Side-chain swaps in an antibody against a thermonuclease family protein

The target is a thermonuclease family protein from an uncultured Ruegeria species.

Target sequence: MKVPYIYRAHVTEIYDADTITVTVDQGFHGSLEELKIRLFGINAPEVRGPERPEGLISRDWLREQILGKDIIMQTFKAGRGKGKYGRWLANIYRSEGDEISLNDEMINLGLAKAADY

Starting antibody Fv, numbered sequentially along each chain: VH: EVQLQQSGAELVKPGASVKLSCKASGYTSTNDVMHWVKQRPGRGLEWIGRIIPSVEFVKYNLKFKSKATLTVDKPSSTAYMQLSSLTSEDSAVYYCARTDSNNNLVIKYWGQGTTLTVSS VL: QAVVTQESALTTSPGETVTLTCRSSTGAVTERPNANWVQEKPRHLFTGLIGGTRYRIPGVPARFSGSLIGNKAALTITGAQTEDEAIYFCALLIDSNWVFGGGTKLTVL

This is the structural model for those sequences.
Amino acid sequence: MKVPYIYRAHVTEIYDADTITVTVDQGFHGSLEELKIRLFGINAPEVRGPERPEGLISRDWLREQILGKDIIMQTFKAGRGKGKYGRWLANIYRSEGDEISLNDEMINLGLAKAADY
Amino acid sequence: EVQLQQSGAELVKPGASVKLSCKASGYTSTNDVMHWVKQRPGRGLEWIGRIIPSVEFVKYNLKFKSKATLTVDKPSSTAYMQLSSLTSEDSAVYYCARTDSNNNLVIKYWGQGTTLTVSS
Amino acid sequence: QAVVTQESALTTSPGETVTLTCRSSTGAVTERPNANWVQEKPRHLFTGLIGGTRYRIPGVPARFSGSLIGNKAALTITGAQTEDEAIYFCALLIDSNWVFGGGTKLTVL
């Protein structure tokens, strides 16, 4: 069982539709900058190779939604460590109180596919 | 209070093409998604496809991929569906339906329907 | 290929609670595939009721609720009213495609 953690974060980069970079304000200790986030439970088309046309559509949509904006992240690992692979897993939301994650929204829009975890 | 106004009924001959329209009003379109749905008596509802206007991304039900073409004119907030190579099987009522792309992926607003009759 | 199955018809009475179900041929309905519920009244009057499986659209009467029951999506009408007599469709997202069920005709007597 994983215990989720909730953070407000600022989106600084979107590499593709399942990989983003954020800054997390931790309050009294400053911020975690350039944190790499893997969006939980989805696979977006690759932005290189044969999938590039679809990958760019998904990435550009996500950039339009959240690039340079504040979001809510629900993570499954405390914010102190990146784990062995250097990326956190998160569900992301446009605002506090939203019931449907952008992760699920992208699946429903056909911008990403569900991935078992 | 979004309203979807669809174009009027069409009577066409087999083999022709038709272009149906769906104009959204009362709300500026941003990242909403427009769906198209076919209804024949006794056959229920069939999803034809959807278009995401902001990136002009279309997904089709495989059954309709060679039949329907979905487009959008963003300045007029109008979505279009062209149906080609019409047969009697295309006689139906066609609906546009719009979701809210922000927090809920819900088919929320429905147009009044356009009746298409394909008759020889 | 996927088939979405609903009860073909149900009958209830004013004030009773009735539950409509929606099943996928390809597996359990989960929170991840969105279930949508739509009401059709005479003259092709379609109204969205529920999306995201559980989210009641603003303006929809509180007697309508969406849920998961077992492996199915469910629409529950708590305290049915005569104006609830209609056809109810569910739609499930399966392999990036929306698939409608055949619709349930609800009669309120």

All structures and binding effects here are inferred by computation, not observed.

Round 1. Each round modifies the baseline, the best design so far, and only improvements carry forward. Heavy-chain Asn31 (CDR-H1) hydrogen-bonds to target Gln65, and Phe57 (CDR-H2) rests against target Ile57 and Leu111. What would you anticipate from heavy-chain N31K + F57P?

Prediction: A large decline in binding. No reliable complex emerges. Proline may distort its loop, or lysine may suit the site poorly.

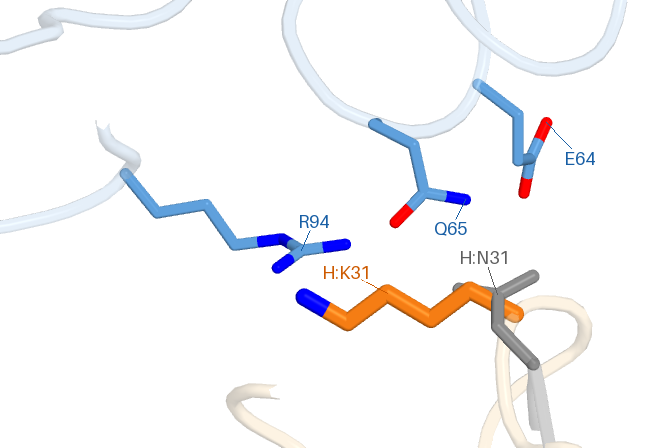
Heavy-chain N31K near target Glu64, Gln65 and Arg94, with the old side chain gray, the new one orange and target residues blue. Throughout, dashed lines are the polar contacts of just the one model drawn; the discussion ignores those that don't recur across predictions.

Round 2. Heavy-chain Asn103 (CDR-H3) grazes target Arg94 and Ile100. Light-chain Arg32 (CDR-L1) forms a salt bridge with target Asp104, hydrogen-bonds to the Gly41 backbone and touches Ile107. Is heavy-chain N103Y + light-chain R32E tolerated?

Prediction: Yes, with affinity about unchanged. Glu32 lets go of the target, while Tyr103 hydrogen-bonds to target Asp98 and lies against Ile100. Gain and loss may cancel.

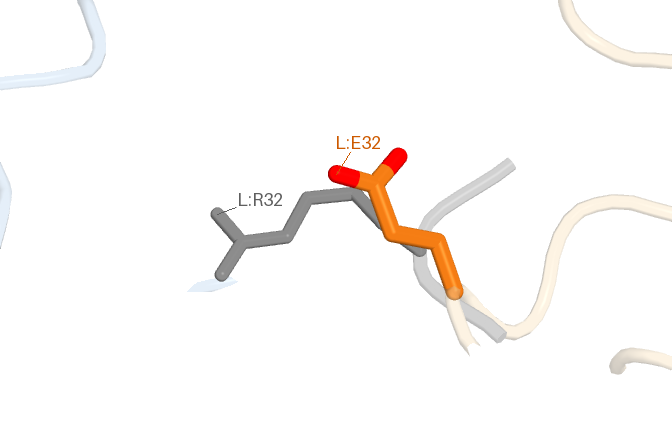
Light-chain R32E, with the old binder laid onto the new pose and no target residue close enough to draw.

Round 3. Light-chain Gly52 (CDR-L2) has no lasting contact, and heavy-chain Asn103 only skims the target. Briefly: heavy-chain N103D + light-chain G52D and binding?

Prediction: Impairs it. Asp103 disengages, Asp52 meets target Ile100, and light-chain Arg32 loses target Ile107. Two extra carboxylates probably suit this acidic region poorly.

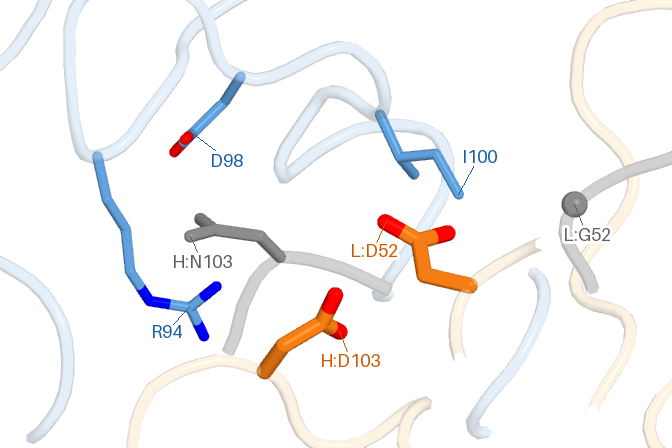
Heavy-chain N103D and light-chain G52D near target Arg94, Asp98 and Ile100.

Round 4. Heavy-chain Leu105 (CDR-H3) leans on target Asn108, and light-chain Arg32 pairs with target Asp104. Is heavy-chain L105D + light-chain R32F beneficial, detrimental or neutral?

Prediction: Detrimental. Asp105 hydrogen-bonds to target Asn108 and touches Ile100, while Phe32 meets target Asp104 without a salt bridge. Removing a positive charge and burying a negative one near acidic residues may outweigh the new bond.

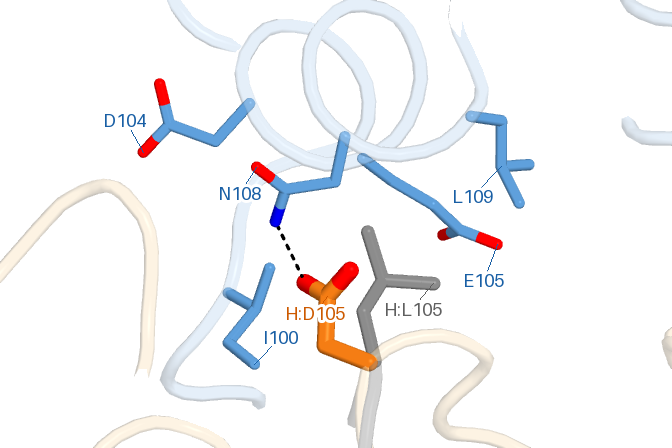
Heavy-chain L105D among target Ile100, Asp104, Glu105, Asn108 and Leu109.

Round 5. Heavy-chain Asn31 bonds to target Gln65, while Asn104 (CDR-H3) has no stable partner. How does predicted affinity respond to heavy-chain N31E + N104M?

Prediction: It holds steady. Met104 contacts target Glu105 and adds a backbone hydrogen bond to it. Glu31 gives up target Gln65 and sits by the like-charged Glu64, perhaps offsetting that gain.

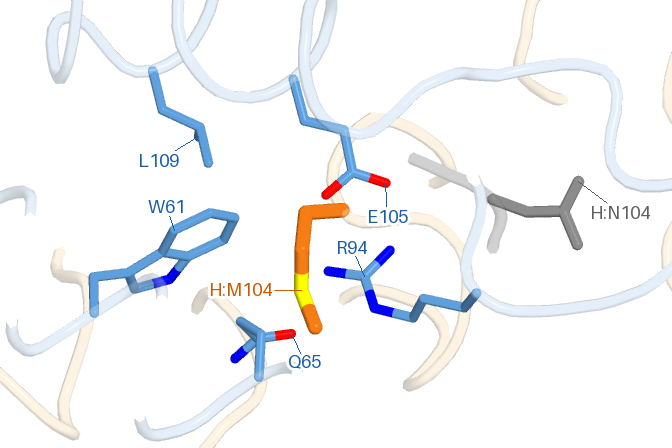
Heavy-chain N104M near target Arg94, Glu105 and Leu109, with the old binder laid onto the new pose.

Round 6. With the same two asparagines in place, one bonded to target Gln65 and one free, what would you expect from heavy-chain N31S + N104G?

Prediction: An improvement in binding, and a new baseline. Gly104 makes a backbone hydrogen bond to target Glu105. Ser31 only brushes the target, but neighboring Thr30 takes over hydrogen bonding to target Gln65. Smaller side chains may let both loops settle closer.

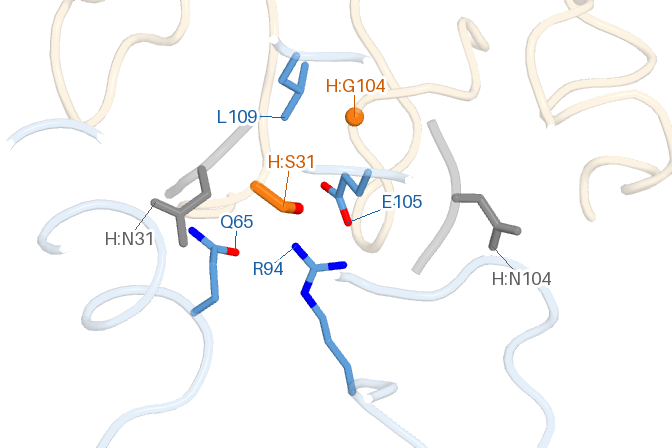
Heavy-chain N31S and N104G near target Gln65, Arg94 and Glu105, with the old binder laid onto the new pose.

Round 7. Heavy-chain Thr30 touches target Glu64 and bonds to Gln65. Heavy-chain Ser31 makes glancing contacts, and Asn102 (CDR-H3) has a backbone hydrogen bond with target Arg94. Does predicted affinity survive heavy-chain T30V + S31L + N102D?

Prediction: No, it drops. Asp102 keeps its bond and Leu31 reaches target Arg94. Val30 still touches target Glu64 but lacks threonine's hydroxyl, and the hydrogen bonding to Gln65 disappears, a plausible cause.

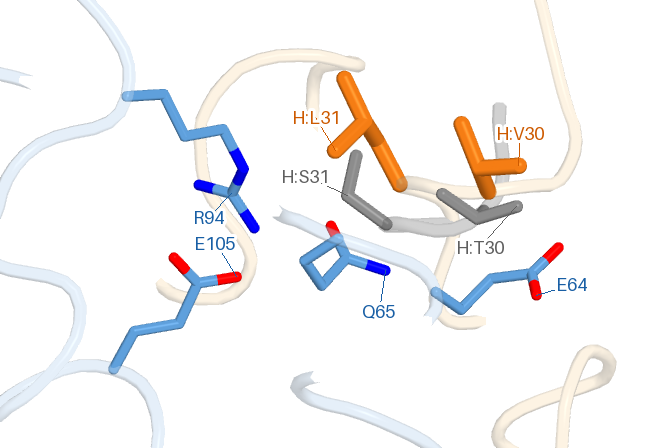
Heavy-chain T30V and S31L near target Glu64, Gln65 and Arg94.

Round 8. Heavy-chain Gly104 bonds to target Glu105, and light-chain Leu93 (CDR-L3) touches target Asn108. In short, what does heavy-chain G104P + light-chain L93V do to binding?

Prediction: Improves it, and both swaps carry forward. Pro104 trades the hydrogen bond for a fit against target Glu105 and Leu109. Val93 retains target Asn108, and light-chain Pro33 gains target Ile100. Proline may stiffen the loop while covering nonpolar surface, though its share is not isolated.

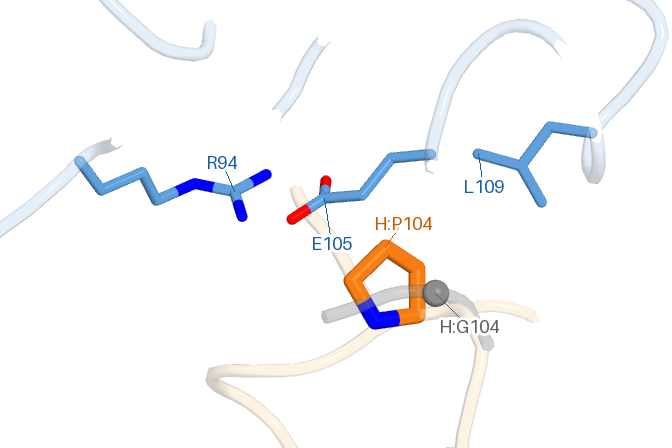
Heavy-chain G104P beside target Arg94, Glu105 and Leu109.

Round 9. Light-chain Arg32 contacts target Asp104 and Ile107, and Ser96 (CDR-L3) hydrogen-bonds to the target backbone at Ile107 and Gly110. Choose a label for light-chain R32G + S96F: beneficial, detrimental or neutral.

Prediction: Neutral. Gly32 detaches, Phe96 lies against target Gly110, and heavy-chain Asn102 engages target Arg94. Once again the salt bridge seems dispensable when other contacts form.

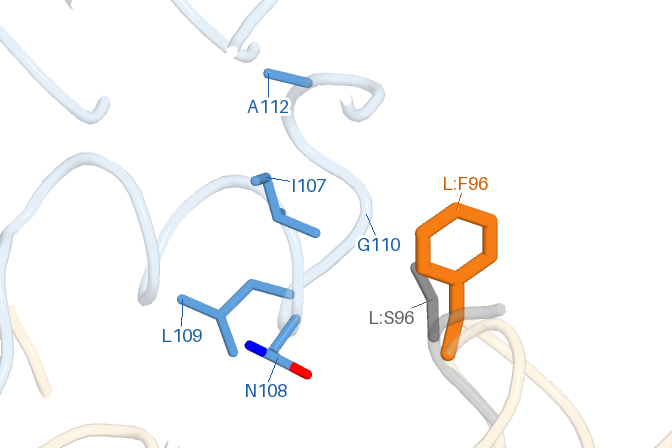
Light-chain S96F near target Ile107, Asn108, Leu109 and Gly110.

Round 10. Heavy-chain Phe57 covers target Ile57 and Leu111, while heavy-chain Leu105 meets target Ile100, Glu105 and Asn108. Describe the change in predicted affinity from heavy-chain F57G + L105T.

Prediction: It stays about level. Gly57 scarcely reaches the target, and Thr105 keeps target Glu105 and Asn108. Neighbors may compensate: heavy-chain Val33 picks up target Leu109, and heavy-chain Ile52 shifts from it to target Trp61.

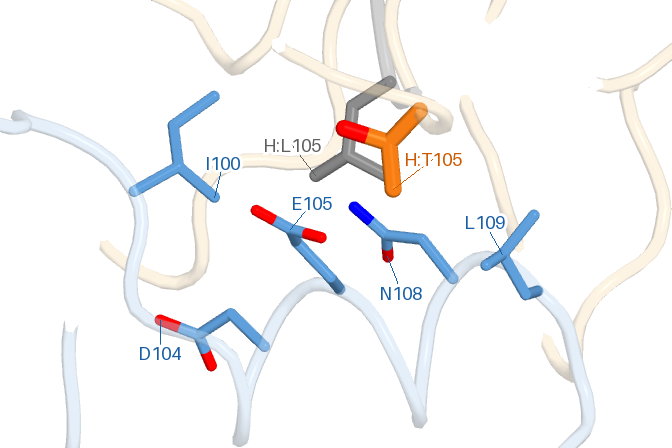
Heavy-chain L105T among target Ile100, Glu105, Asn108 and Leu109.

Round 11. In CDR-L1, light-chain Glu31 has no steady partner and Asn34 grazes target Asn108. Light-chain Ser96 bonds to the target backbone. If you tried light-chain E31V + N34F + S96A, what would you anticipate?

Prediction: An improvement in binding, so all three join the baseline. Val31 contacts target Glu99 and Ile100 and makes a backbone hydrogen bond to Asn108. Phe34 also meets target Ile100, which light-chain Pro33 releases, and Ala96 keeps only faint contacts. Covering that isoleucine and shedding a negative charge probably outweigh serine's lost bonds.

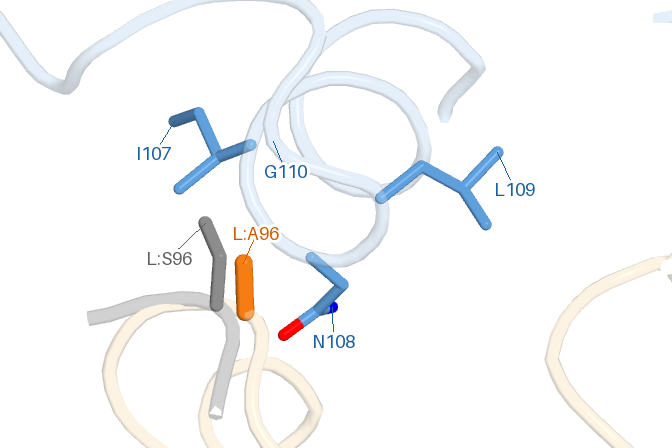
Light-chain S96A near target Ile107, Asn108, Leu109 and Gly110.

Round 12. Heavy-chain Val55 (CDR-H2) nestles against target Ile57, Asp60 and Trp61, and light-chain Val93 against target Asn108. Is heavy-chain V55Y + light-chain V93H tolerated?

Prediction: No, affinity falls sharply. The antibody has no dependable placement. Both swaps put rings where compact side chains fit, so crowding at either site is plausible.

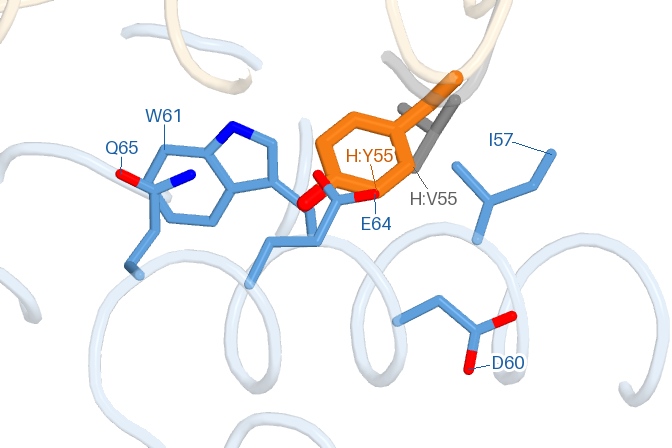
Heavy-chain V55Y near target Ile57, Asp60 and Trp61, with the variant laid onto the earlier design's pose.

Round 13. Heavy-chain Phe57 lies on target Ile57 and Leu111, while light-chain Tyr55 (CDR-L2) makes no lasting contact. Briefly: heavy-chain F57Y + light-chain Y55I and binding?

Prediction: No appreciable effect. Tyr57 preserves the ring's contacts, as suits a conservative swap. Ile55 reaches target Ile100, perhaps adding little because it is already covered.

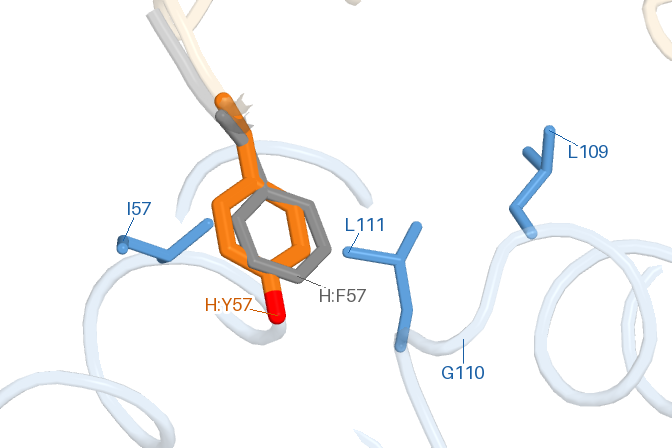
Heavy-chain F57Y beside target Ile57, Leu109 and Leu111.

Round 14. Light-chain Phe34 touches target Ile100, and light-chain Ala96 skims target Ile107 through Gly110. Which label fits light-chain F34L + A96I: beneficial, detrimental or neutral?

Prediction: Neutral. Leu34 keeps target Ile100, and both new residues touch target Asn108, though heavy-chain Ile52 loses target Leu111. These sites seem to accept several nonpolar shapes.

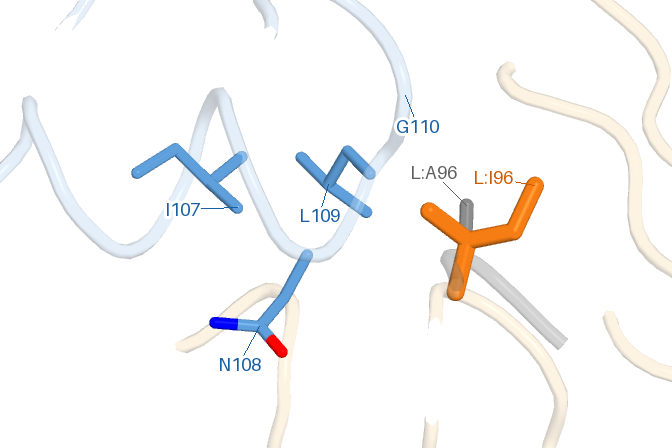
Light-chain A96I near target Ile107, Asn108, Leu109 and Gly110.

Round 15. Heavy-chain Ile52 (CDR-H2) sits against target Leu111, and light-chain Arg54 (CDR-L2) brushes target Glu99. What happens to predicted affinity with heavy-chain I52F + light-chain R54N?

Prediction: It falls steeply. The modelled complex becomes too uncertain to interpret. Phenylalanine may be too bulky here, or arginine's charge may matter more than its slight contact suggests.

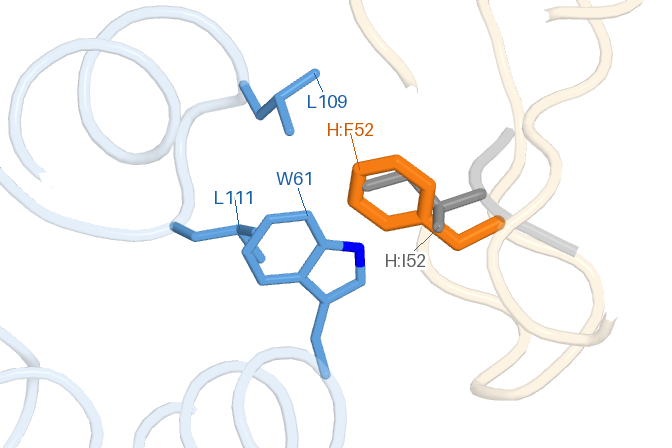
Heavy-chain I52F near target Trp61, Leu109 and Leu111.

Round 16. Heavy-chain Pro104 fits against target Glu105 and Leu109, and light-chain Arg32 engages target Asp104 and Ile107. What outcome would you expect from heavy-chain P104R + light-chain R32M?

Prediction: A large decline in binding. Arg104 hydrogen-bonds to target Gln65 but leaves Leu109 and approaches the positive Arg94. Met32 cannot form the salt bridge, and heavy-chain Thr30 and Ile52 lose contacts. Repulsion may be unseating the heavy chain.

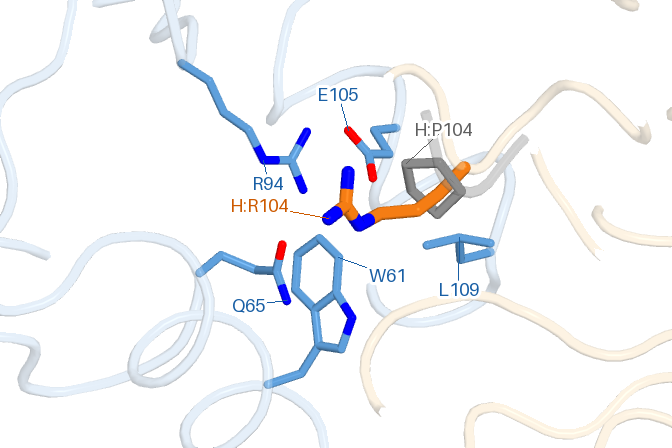
Heavy-chain P104R near target Gln65, Arg94, Glu105 and Leu109.

Round 17. Heavy-chain Phe57 touches target Ile57 and Leu111, and heavy-chain Pro104 touches target Glu105 and Leu109. Is heavy-chain F57Q + P104R tolerated?

Prediction: No, affinity declines. Gln57 keeps only target Ile57. Arg104 again sits near target Arg94, and heavy-chain Thr30 again loses contacts. Since even glycine was tolerated at heavy-chain 57 in round 10, arginine is the likelier cause.

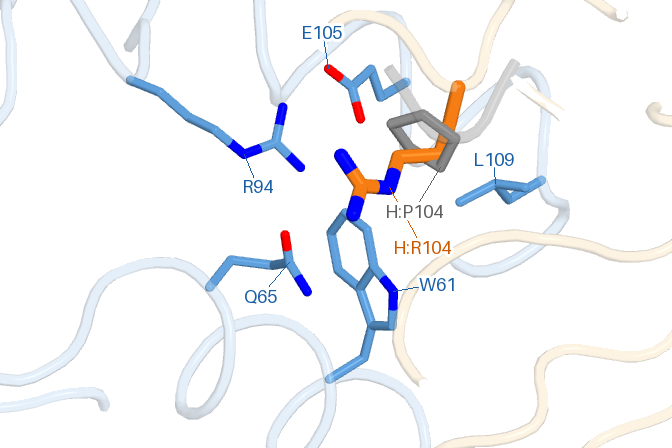
Heavy-chain P104R beside target Arg94, Glu105 and Leu109.

The best design comes from round 11 and carries heavy-chain N31S + N104P and light-chain E31V + N34F + L93V + S96A. Its complex is confidently modelled, and its predicted binding is far better than at the start.

Final sequence: VH: EVQLQQSGAELVKPGASVKLSCKASGYTSTSDVMHWVKQRPGRGLEWIGRIIPSVEFVKYNLKFKSKATLTVDKPSSTAYMQLSSLTSEDSAVYYCARTDSNNPLVIKYWGQGTTLTVSS VL: QAVVTQESALTTSPGETVTLTCRSSTGAVTVRPFANWVQEKPRHLFTGLIGGTRYRIPGVPARFSGSLIGNKAALTITGAQTEDEAIYFCALVIDANWVFGGGTKLTVL

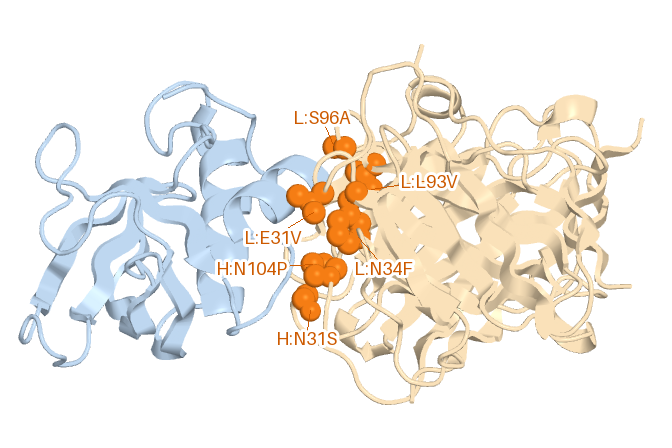
The final complex, with the target pale blue, the binder pale orange and side chains that differ from the start as orange spheres.

What does this target want? The predictions favor nonpolar coverage of its Ile57, Trp61, Leu109 and Leu111, with compact heavy-chain Ile52 and Val55, proline at 104 and leucine or threonine at 105. Heavy-chain 57 is more forgiving. They also favor a small heavy-chain residue 31 beside Thr30, which hydrogen-bonds to target Gln65.

On the light chain, they favor nonpolar residues at 31 and 34 around target Ile100, and valine at 93 against target Asn108. Light-chain Arg32 complements target Asp104 but appears replaceable.

They disfavor arginine at heavy-chain 104, added aspartates near the target's acidic stretch from Asp98 to Glu105, proline at heavy-chain 57, and rings at heavy-chain 52 or 55 or light-chain 93. Because every swap came with another, these preferences for individual positions remain inferences.